# Designing a minibinder against an ArpU family regulator

How does a small protein cover a greasy surface that has charges scattered around it? Burying nonpolar side chains is rewarding, but stripping water from a charged group is costly unless a partner takes its place. This is the problem posed by a site of helices and loops on the ArpU family phage packaging/lysis transcriptional regulator from Macrococcus.

Target sequence: MKEFNDDLLLNVKMTRKNMIKCLKRYRKLDELCLFTNEMRVTSSYSEKIVTQNYGLNKLEKVVDKNIKREQLLKERENLKKDISESFNILDEEERFIIENKFLKKYTESDISLYMDLHIGKTKYYDIKNSALMKMAIFLGLEVYESL

Starting binder: SDDDLELLAEALTEILQLMLKRNQRLLARSRDPEDRARFQRQIEANQAILAIAAPGTAESILAAVVAFHASVAQAREDDRRARRRRRRRDDDD

Folding the sequences together gives this model.
Amino acid sequence: MKEFNDDLLLNVKMTRKNMIKCLKRYRKLDELCLFTNEMRVTSSYSEKIVTQNYGLNKLEKVVDKNIKREQLLKERENLKKDISESFNILDEEERFIIENKFLKKYTESDISLYMDLHIGKTKYYDIKNSALMKMAIFLGLEVYESL
Amino acid sequence: SDDDLELLAEALTEILQLMLKRNQRLLARSRDPEDRARFQRQIEANQAILAIAAPGTAESILAAVVAFHASVAQAREDDRRARRRRRRRDDDD
């Protein structure tokens, strides 16, 4: 039997959860960046109104929203780069599952996905879980058991 | 557990094999000597890490994971340098 010491105890469940959290965060940021772009256009219009008709409190709120927008865009771009690079180590079935389960605007159910791929439920979850683990390791998101 | 170590080893091996295939394709398509040297170094790194992992022990797999993260960081840096060199050439033209 292989010996596994405390320093080498991979937490498989949490490692996959970290990867799922990363994918969901990216999707949420993508949604927020679209909304924030609308706020940027509205904020530019609001800045014109504030300088003409209203007080400095509204200008400070517009500046604060623009700073938050910039931070969200930077985080989104960083995650986009990371996720895109990780797709290079996935095959077509794995990419299809990850994109359609987690990243598309209208995500698909697991059942719909394994029907689309013409594979059984067990094989589908094996592929999905393997893809999540590989992405996590590639991105350095693996975690080990805490003592 | 033994299953957790096996999952880690399998995932790392699959990642490295796919990266190796990708780097080999990039090398075959590249004519620029600096690009070819870069892809060759990445191929050699992929192969070295697979060799580190080969015994399949917990120690060997952890060492391979550490080496893998170092190699990814180095490849990202090398890729950034290559983009800067191309921009300079394009600007000179």

All structures and binding outcomes here are predictions, untested by experiment. The 93-residue binder faces the target with its first and third helices. Each mutant is compared with the parent sequence, the best design so far, and is carried forward only if it is predicted to improve on it.

## His69Lys and Arg76Trp

What happens when the binder's third helix takes His69Lys and Arg76Trp? The mutant is expected to be a far weaker binder. In the parent sequence, His69 hydrogen-bonds to target Glu142, and Arg76 forms salt bridges with target Asp82 and Glu85. Tryptophan cannot balance those acids, which may contribute, but the mutant cannot be placed reliably enough to read its contacts.

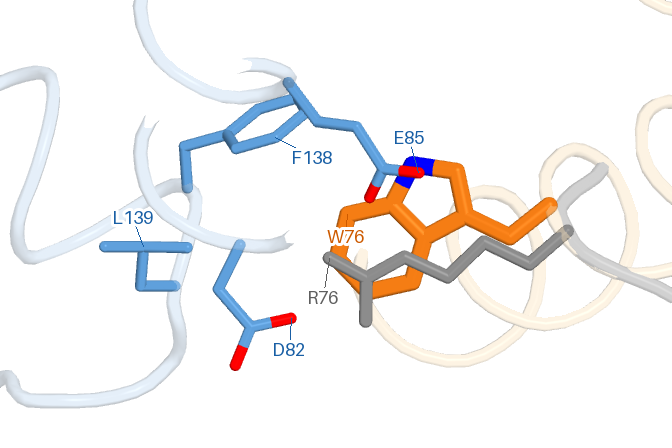
Arg76Trp beside target Asp82, Glu85, Phe138 and Leu139, with the old side chain gray, the new one orange and target residues blue. The close-ups each come from a single predicted structure, whose polar contacts are dashed; the text goes by what most predictions agree on, which may be fewer bonds.

## Glu14Lys and Glu59Asp

How does the binder fare with Glu14Lys and Glu59Asp? The pair is computed to be highly unfavorable. Glu14, in the first helix, lies near target Glu94 but rests against target Lys134 and forms a salt bridge with it. Glu59, in the third, only grazes target Asn5. The mutant's docking is uncertain, though repulsion between the new lysine and target Lys134 is a plausible cause.

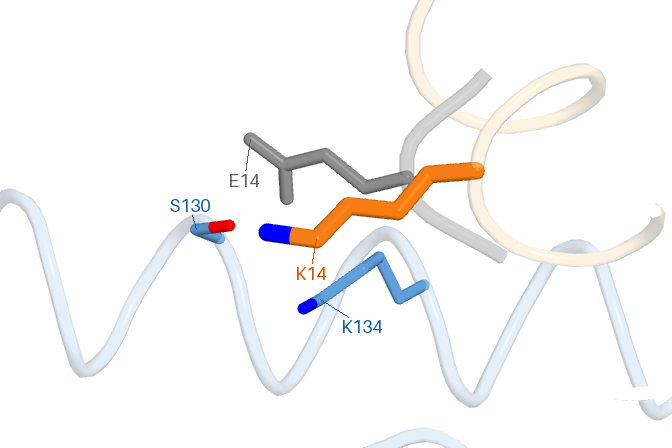
Glu14Lys with target Ser130 and Lys134.

## Leu5Val and Leu62Phe

What follows from Leu5Val together with Leu62Phe? This mutant is expected to be a weaker binder. Position 5, in the first helix, goes from no stable contact to brushing target Leu8, while Phe62 in the third lies against that same leucine, as Leu62 does. Elsewhere, binder Asp4 loses its packing with target Val12, and binder Arg83 approaches the like-charged target Lys81. These indirect shifts may explain the cost.

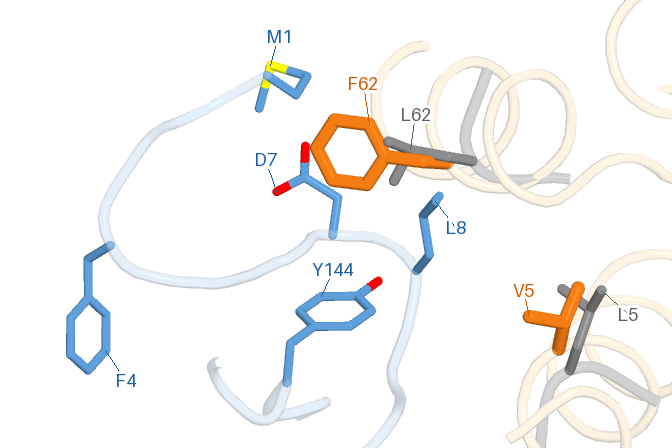
Leu62Phe and Leu5Val among target Met1, Phe4, Asp7, Leu8 and Tyr144.

## Leu7Phe and Arg22Lys

What do Leu7Phe and Arg22Lys do in the binder's first helix? Together they are computed to be very unfavorable. Phenylalanine keeps the leucine's contact with target Val12, but lysine only skims target Asn88, against which Arg22 packs. Lysine preserves the charge while lacking arginine's flat guanidinium group, so shape may matter here, although the new ring could also be responsible.

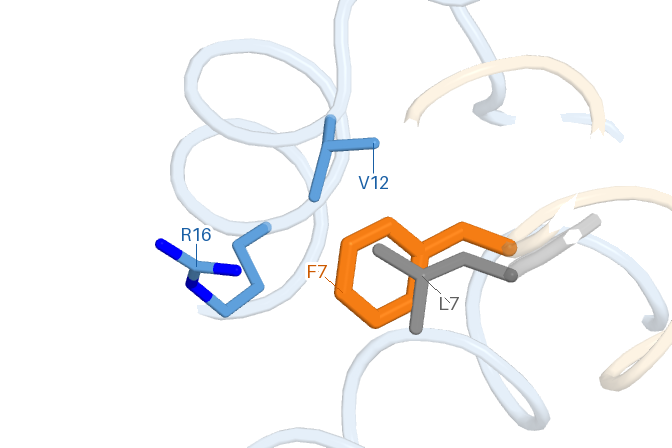
Leu7Phe next to target Val12 and Arg16.

## Ala11Ser and Gln47Arg

How do Ala11Ser and Gln47Arg affect the design? The mutant is expected to be a stronger binder, and it becomes the parent sequence. Ser11, in the first helix, lightly touches target Met133, Lys134 and Ile137, just as alanine does. Position 47, in the second helix, has no lasting target contact in either form. These contacts do not explain the gain.

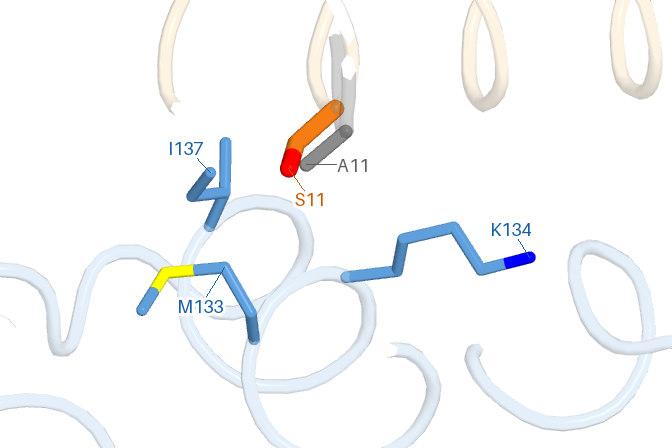
Ala11Ser facing target Met133, Lys134 and Ile137.

## Met19Glu and Arg22His

What comes of Met19Glu and Arg22His, a turn apart on the first helix? A much weaker binder is expected. Met19 nestles against target Ile89 and Phe138, whereas glutamate hardly reaches them, and His22 gives up the contact with target Asn88. A carboxylate is probably a poor substitute for flexible, nonpolar methionine on this greasy patch, but the two losses cannot be weighed separately.

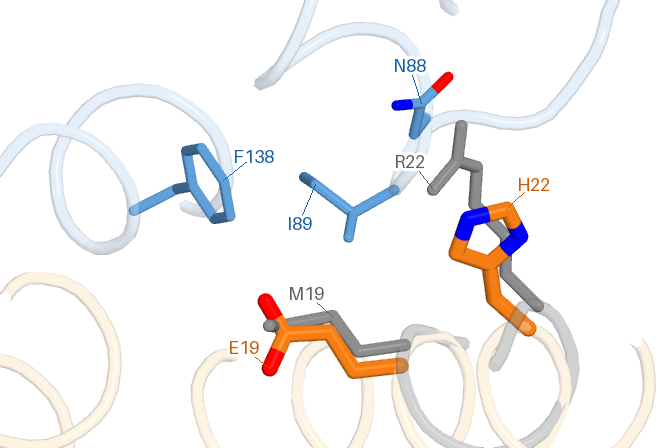
Met19Glu and Arg22His near target Asn88, Ile89 and Phe138.

## Arg22Tyr and Val65Leu

What is the effect of Arg22Tyr with Val65Leu? The combination is computed to be strongly unfavorable. Tyrosine makes only glancing contact with target Asn88. In the third helix, Leu65 adds target Ile137 to valine's faint contacts with target Glu142 and Tyr144, while binder Ala58 comes away from target Phe4. Neither new side chain packs firmly, and the looser fit at Asn88 may contribute.

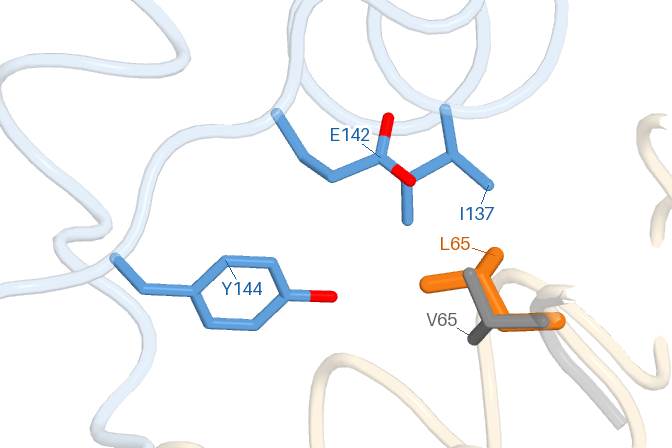
Val65Leu beside target Ile137, Glu142 and Tyr144.

## Glu14Asp and Arg22Asn

Where do Glu14Asp and Arg22Asn leave the binder? The pair is computed to be roughly neutral, so the parent sequence stays. Asp14 keeps the negative charge but loses the salt bridge, just brushing target Lys134. Asn22 hydrogen-bonds to the backbone of target Asn88. That bond may offset the losses, which include the packing of binder Ala58 on target Phe4 and binder Leu62 on target Leu8.

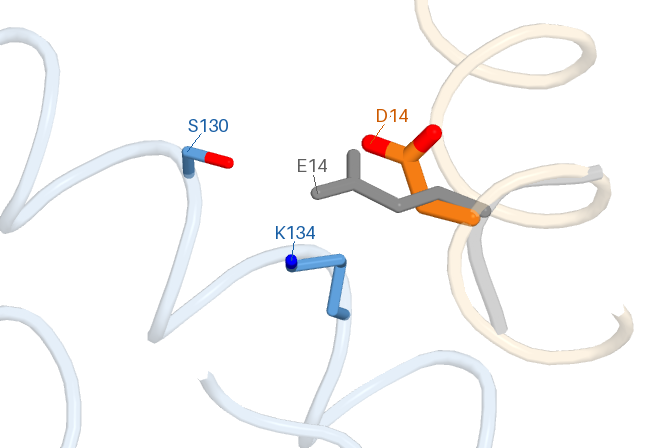
Glu14Asp with target Ser130 and Lys134.

## Arg22Glu and Phe68Trp

What if the binder carries Arg22Glu and Phe68Trp? It is expected to be a far weaker binder. The first replacement reverses the charge beside target Asn88, and the second enlarges a third-helix ring that sits against target Phe138 in the starting design. No dependable binding arrangement emerges, so crowding by tryptophan is only a conjecture.

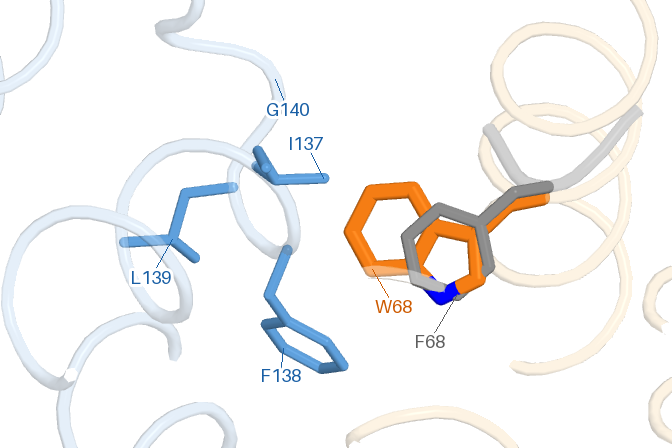
Phe68Trp, overlaid on the parent's pose, with target Ile137, Phe138, Leu139 and Gly140.

## Leu7Phe and Leu62Val

How does Leu7Phe behave alongside Leu62Val? The result is computed to be highly unfavorable. The parent's leucines cover target Val12 and Leu8, respectively, but the mutant's position is too uncertain to assign contacts. Both mutants containing Phe7 fare badly, which casts suspicion on the ring, though the shorter valine might also leave a gap.

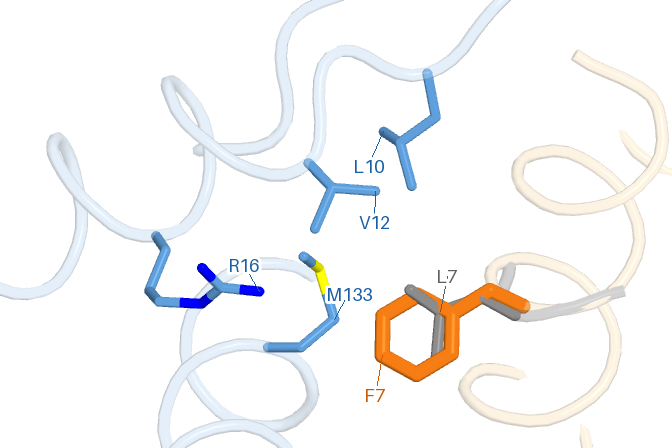
Leu7Phe among target Leu10, Val12, Arg16 and Met133.

## His69Arg and Arg76Gln

What do His69Arg and Arg76Gln bring to the third helix? This mutant is expected to be a much weaker binder. Arg69 merely grazes target Gly140 and Glu142, without histidine's hydrogen bond. Gln76 hydrogen-bonds to target Glu85 but forms neither salt bridge, and binder Ala58 leaves target Phe4. The net charge is essentially unchanged, suggesting that the placement of a charge matters.

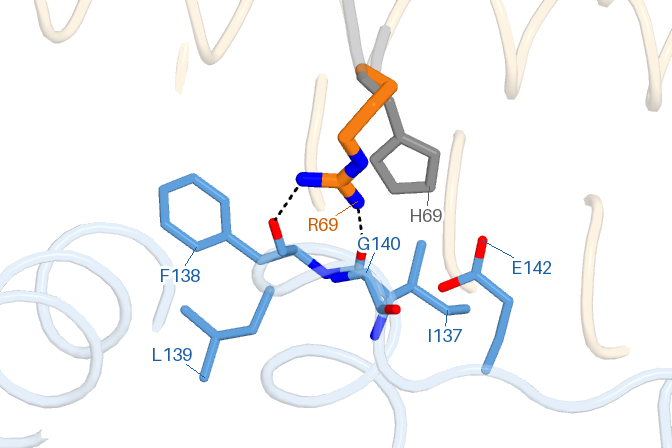
His69Arg near target Ile137, Phe138, Leu139, Gly140 and Glu142.

## Glu59Arg and Val65Ile

How does the design respond to Glu59Arg and Val65Ile? It is expected to be about as strong a binder as the parent sequence, which is retained. Glu59 now rests on target Phe4 in the parent, whereas Arg59 only brushes target Asp6, and binder Ala58 also loses Phe4. Ile65 lightly touches target Ile137, Glu142 and Tyr144. Packing on Phe4 therefore seems dispensable.

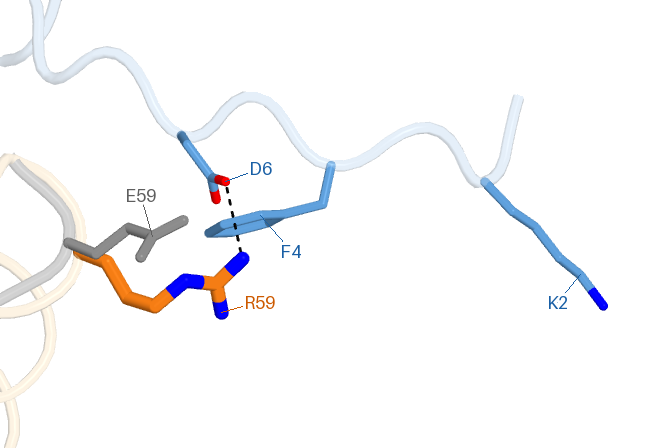
Glu59Arg with target Lys2, Phe4 and Asp6.

## Glu14His and Arg76Asp

What results from Glu14His paired with Arg76Asp? The replacements are computed to be very unfavorable. His14 still leans on target Lys134, but without a salt bridge. Asp76 trades arginine's attraction to target Asp82 and Glu85 for a negative charge close to Glu85. That repulsion, added to the lost charge pairs, probably accounts for the decline.

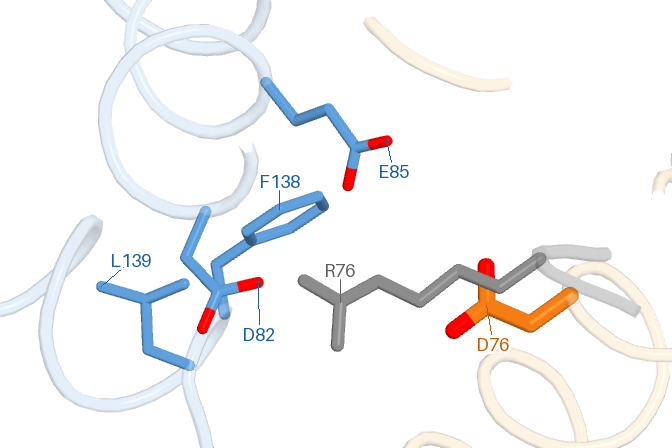
Arg76Asp facing target Asp82, Glu85, Phe138 and Leu139.

## Ser11Leu and Arg76Pro

What about Ser11Leu with Arg76Pro? Here a far weaker binder is expected. Leu11 packs against target Met133, Lys134 and Ile137 more fully than serine, but Pro76 makes no sustained contact. Binder Leu7 and Ala58 also part from target Val12 and Phe4, respectively. Proline removes the salt bridges and tends to disrupt helices, so it could mask any benefit from the leucine.

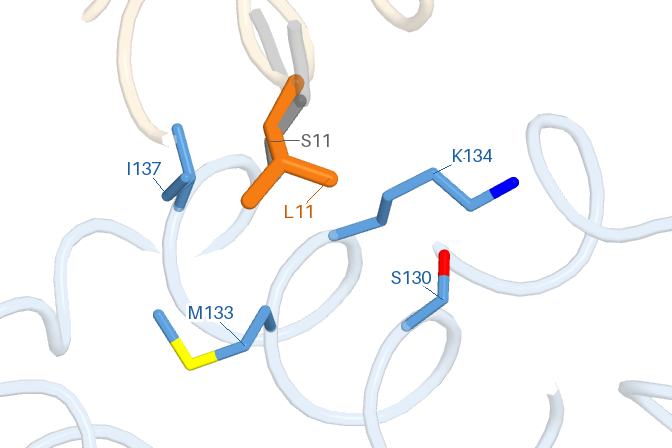
Ser11Leu beside target Ser130, Met133, Lys134 and Ile137.

## Glu14Tyr and Leu62Ile

How do Glu14Tyr and Leu62Ile play out? The pair is computed to be strongly unfavorable. Tyr14 lies against target Lys134 with no salt bridge, Ile62 keeps the contact with target Leu8, and binder Ala58 loses target Phe4. Among the mutants at position 14, only the one with aspartate holds level, so negative charge may matter more than packing on the lysine.

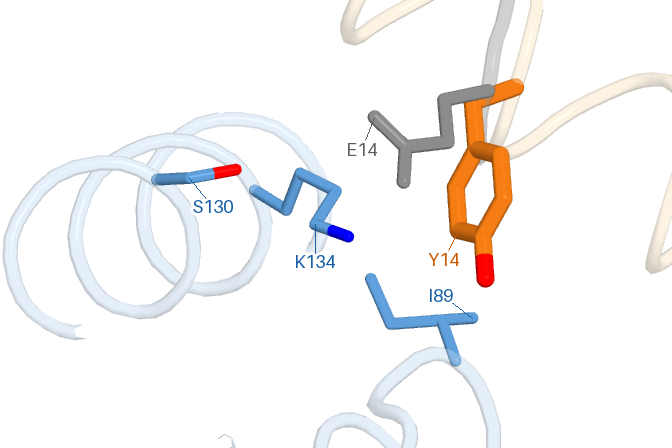
Glu14Tyr with target Ile89, Ser130 and Lys134.

## Ser1Ala and Leu8Val

What changes with Ser1Ala and Leu8Val near the binder's N-terminus? The mutant is expected to be a weaker binder. Ala1 drops serine's faint contact with target Leu9. Binder Leu8, in the first helix, spans target Leu10 and Ile137, while the shorter valine reaches only Leu10. Binder Arg22 also slips from target Asn88. Reduced nonpolar coverage is a reasonable explanation.

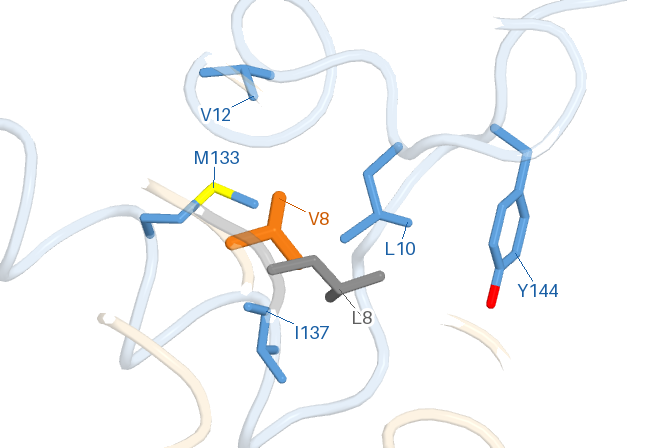
Leu8Val among target Leu10, Val12, Met133, Ile137 and Tyr144.

## Asp4Ala and Leu18Gly

What do Asp4Ala and Leu18Gly do in the first helix? The pair is computed to be favorable and is carried forward. Asp4 packs against target Val12, while alanine only skims target Leu10 and Val12. Gly18 loses the leucine's contact with target Ile89. Removing a charge from a nonpolar patch may help, but the contacts alone do not explain the gain, and neither replacement is tested by itself.

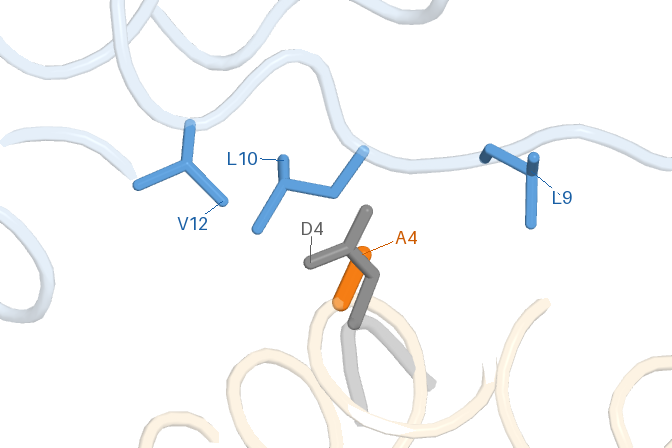
Asp4Ala next to target Leu9, Leu10 and Val12.

## The resulting design

The best design combines Asp4Ala, Ala11Ser, Leu18Gly and Gln47Arg. It is expected to be a far stronger binder than the starting design, and its interface is predicted with confidence.

Final binder: SDDALELLAESLTEILQGMLKRNQRLLARSRDPEDRARFQRQIEANRAILAIAAPGTAESILAAVVAFHASVAQAREDDRRARRRRRRRDDDD

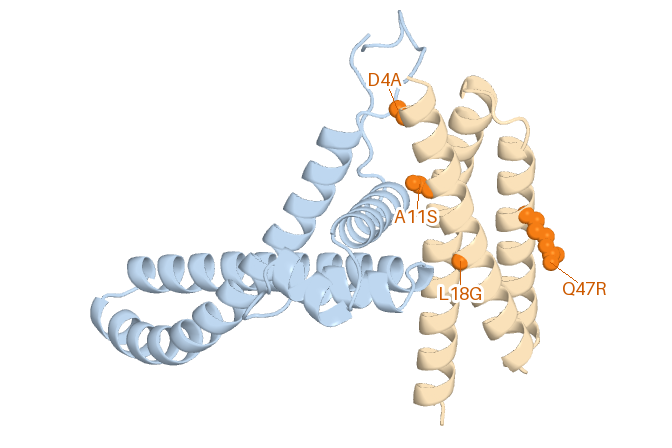
The final complex, with the target pale blue, the binder pale orange and side chains that differ from the start as orange spheres.

## What this target asks of a binder

The predictions favor a nonpolar center. Binder Leu7 covers target Val12 and Met133, binder Leu8 bridges target Leu10 and Ile137, and Ile15, which is never varied, meets target Ile89, Lys134 and Ile137. Met19 and Phe68 share target Phe138, while Leu62 rests on target Leu8 and Tyr144. Mutants that resize, reshape or charge these side chains all fare worse.

Around that center, the predictions favor matched polar groups: an acid at binder position 14 for target Lys134, histidine at 69 for target Glu142, and arginine at 76 for target Asp82 and Glu85. Position 22, beside target Asn88, appears to accept arginine or asparagine. Small residues at 4, 11 and 18 accompany the predicted gains, so added bulk is no goal in itself.

Because the replacements come in pairs, each individual preference is an inference. The clearest things to avoid are losing Arg76, removing the negative charge at 14, and placing phenylalanine at 7 or a charge at 19.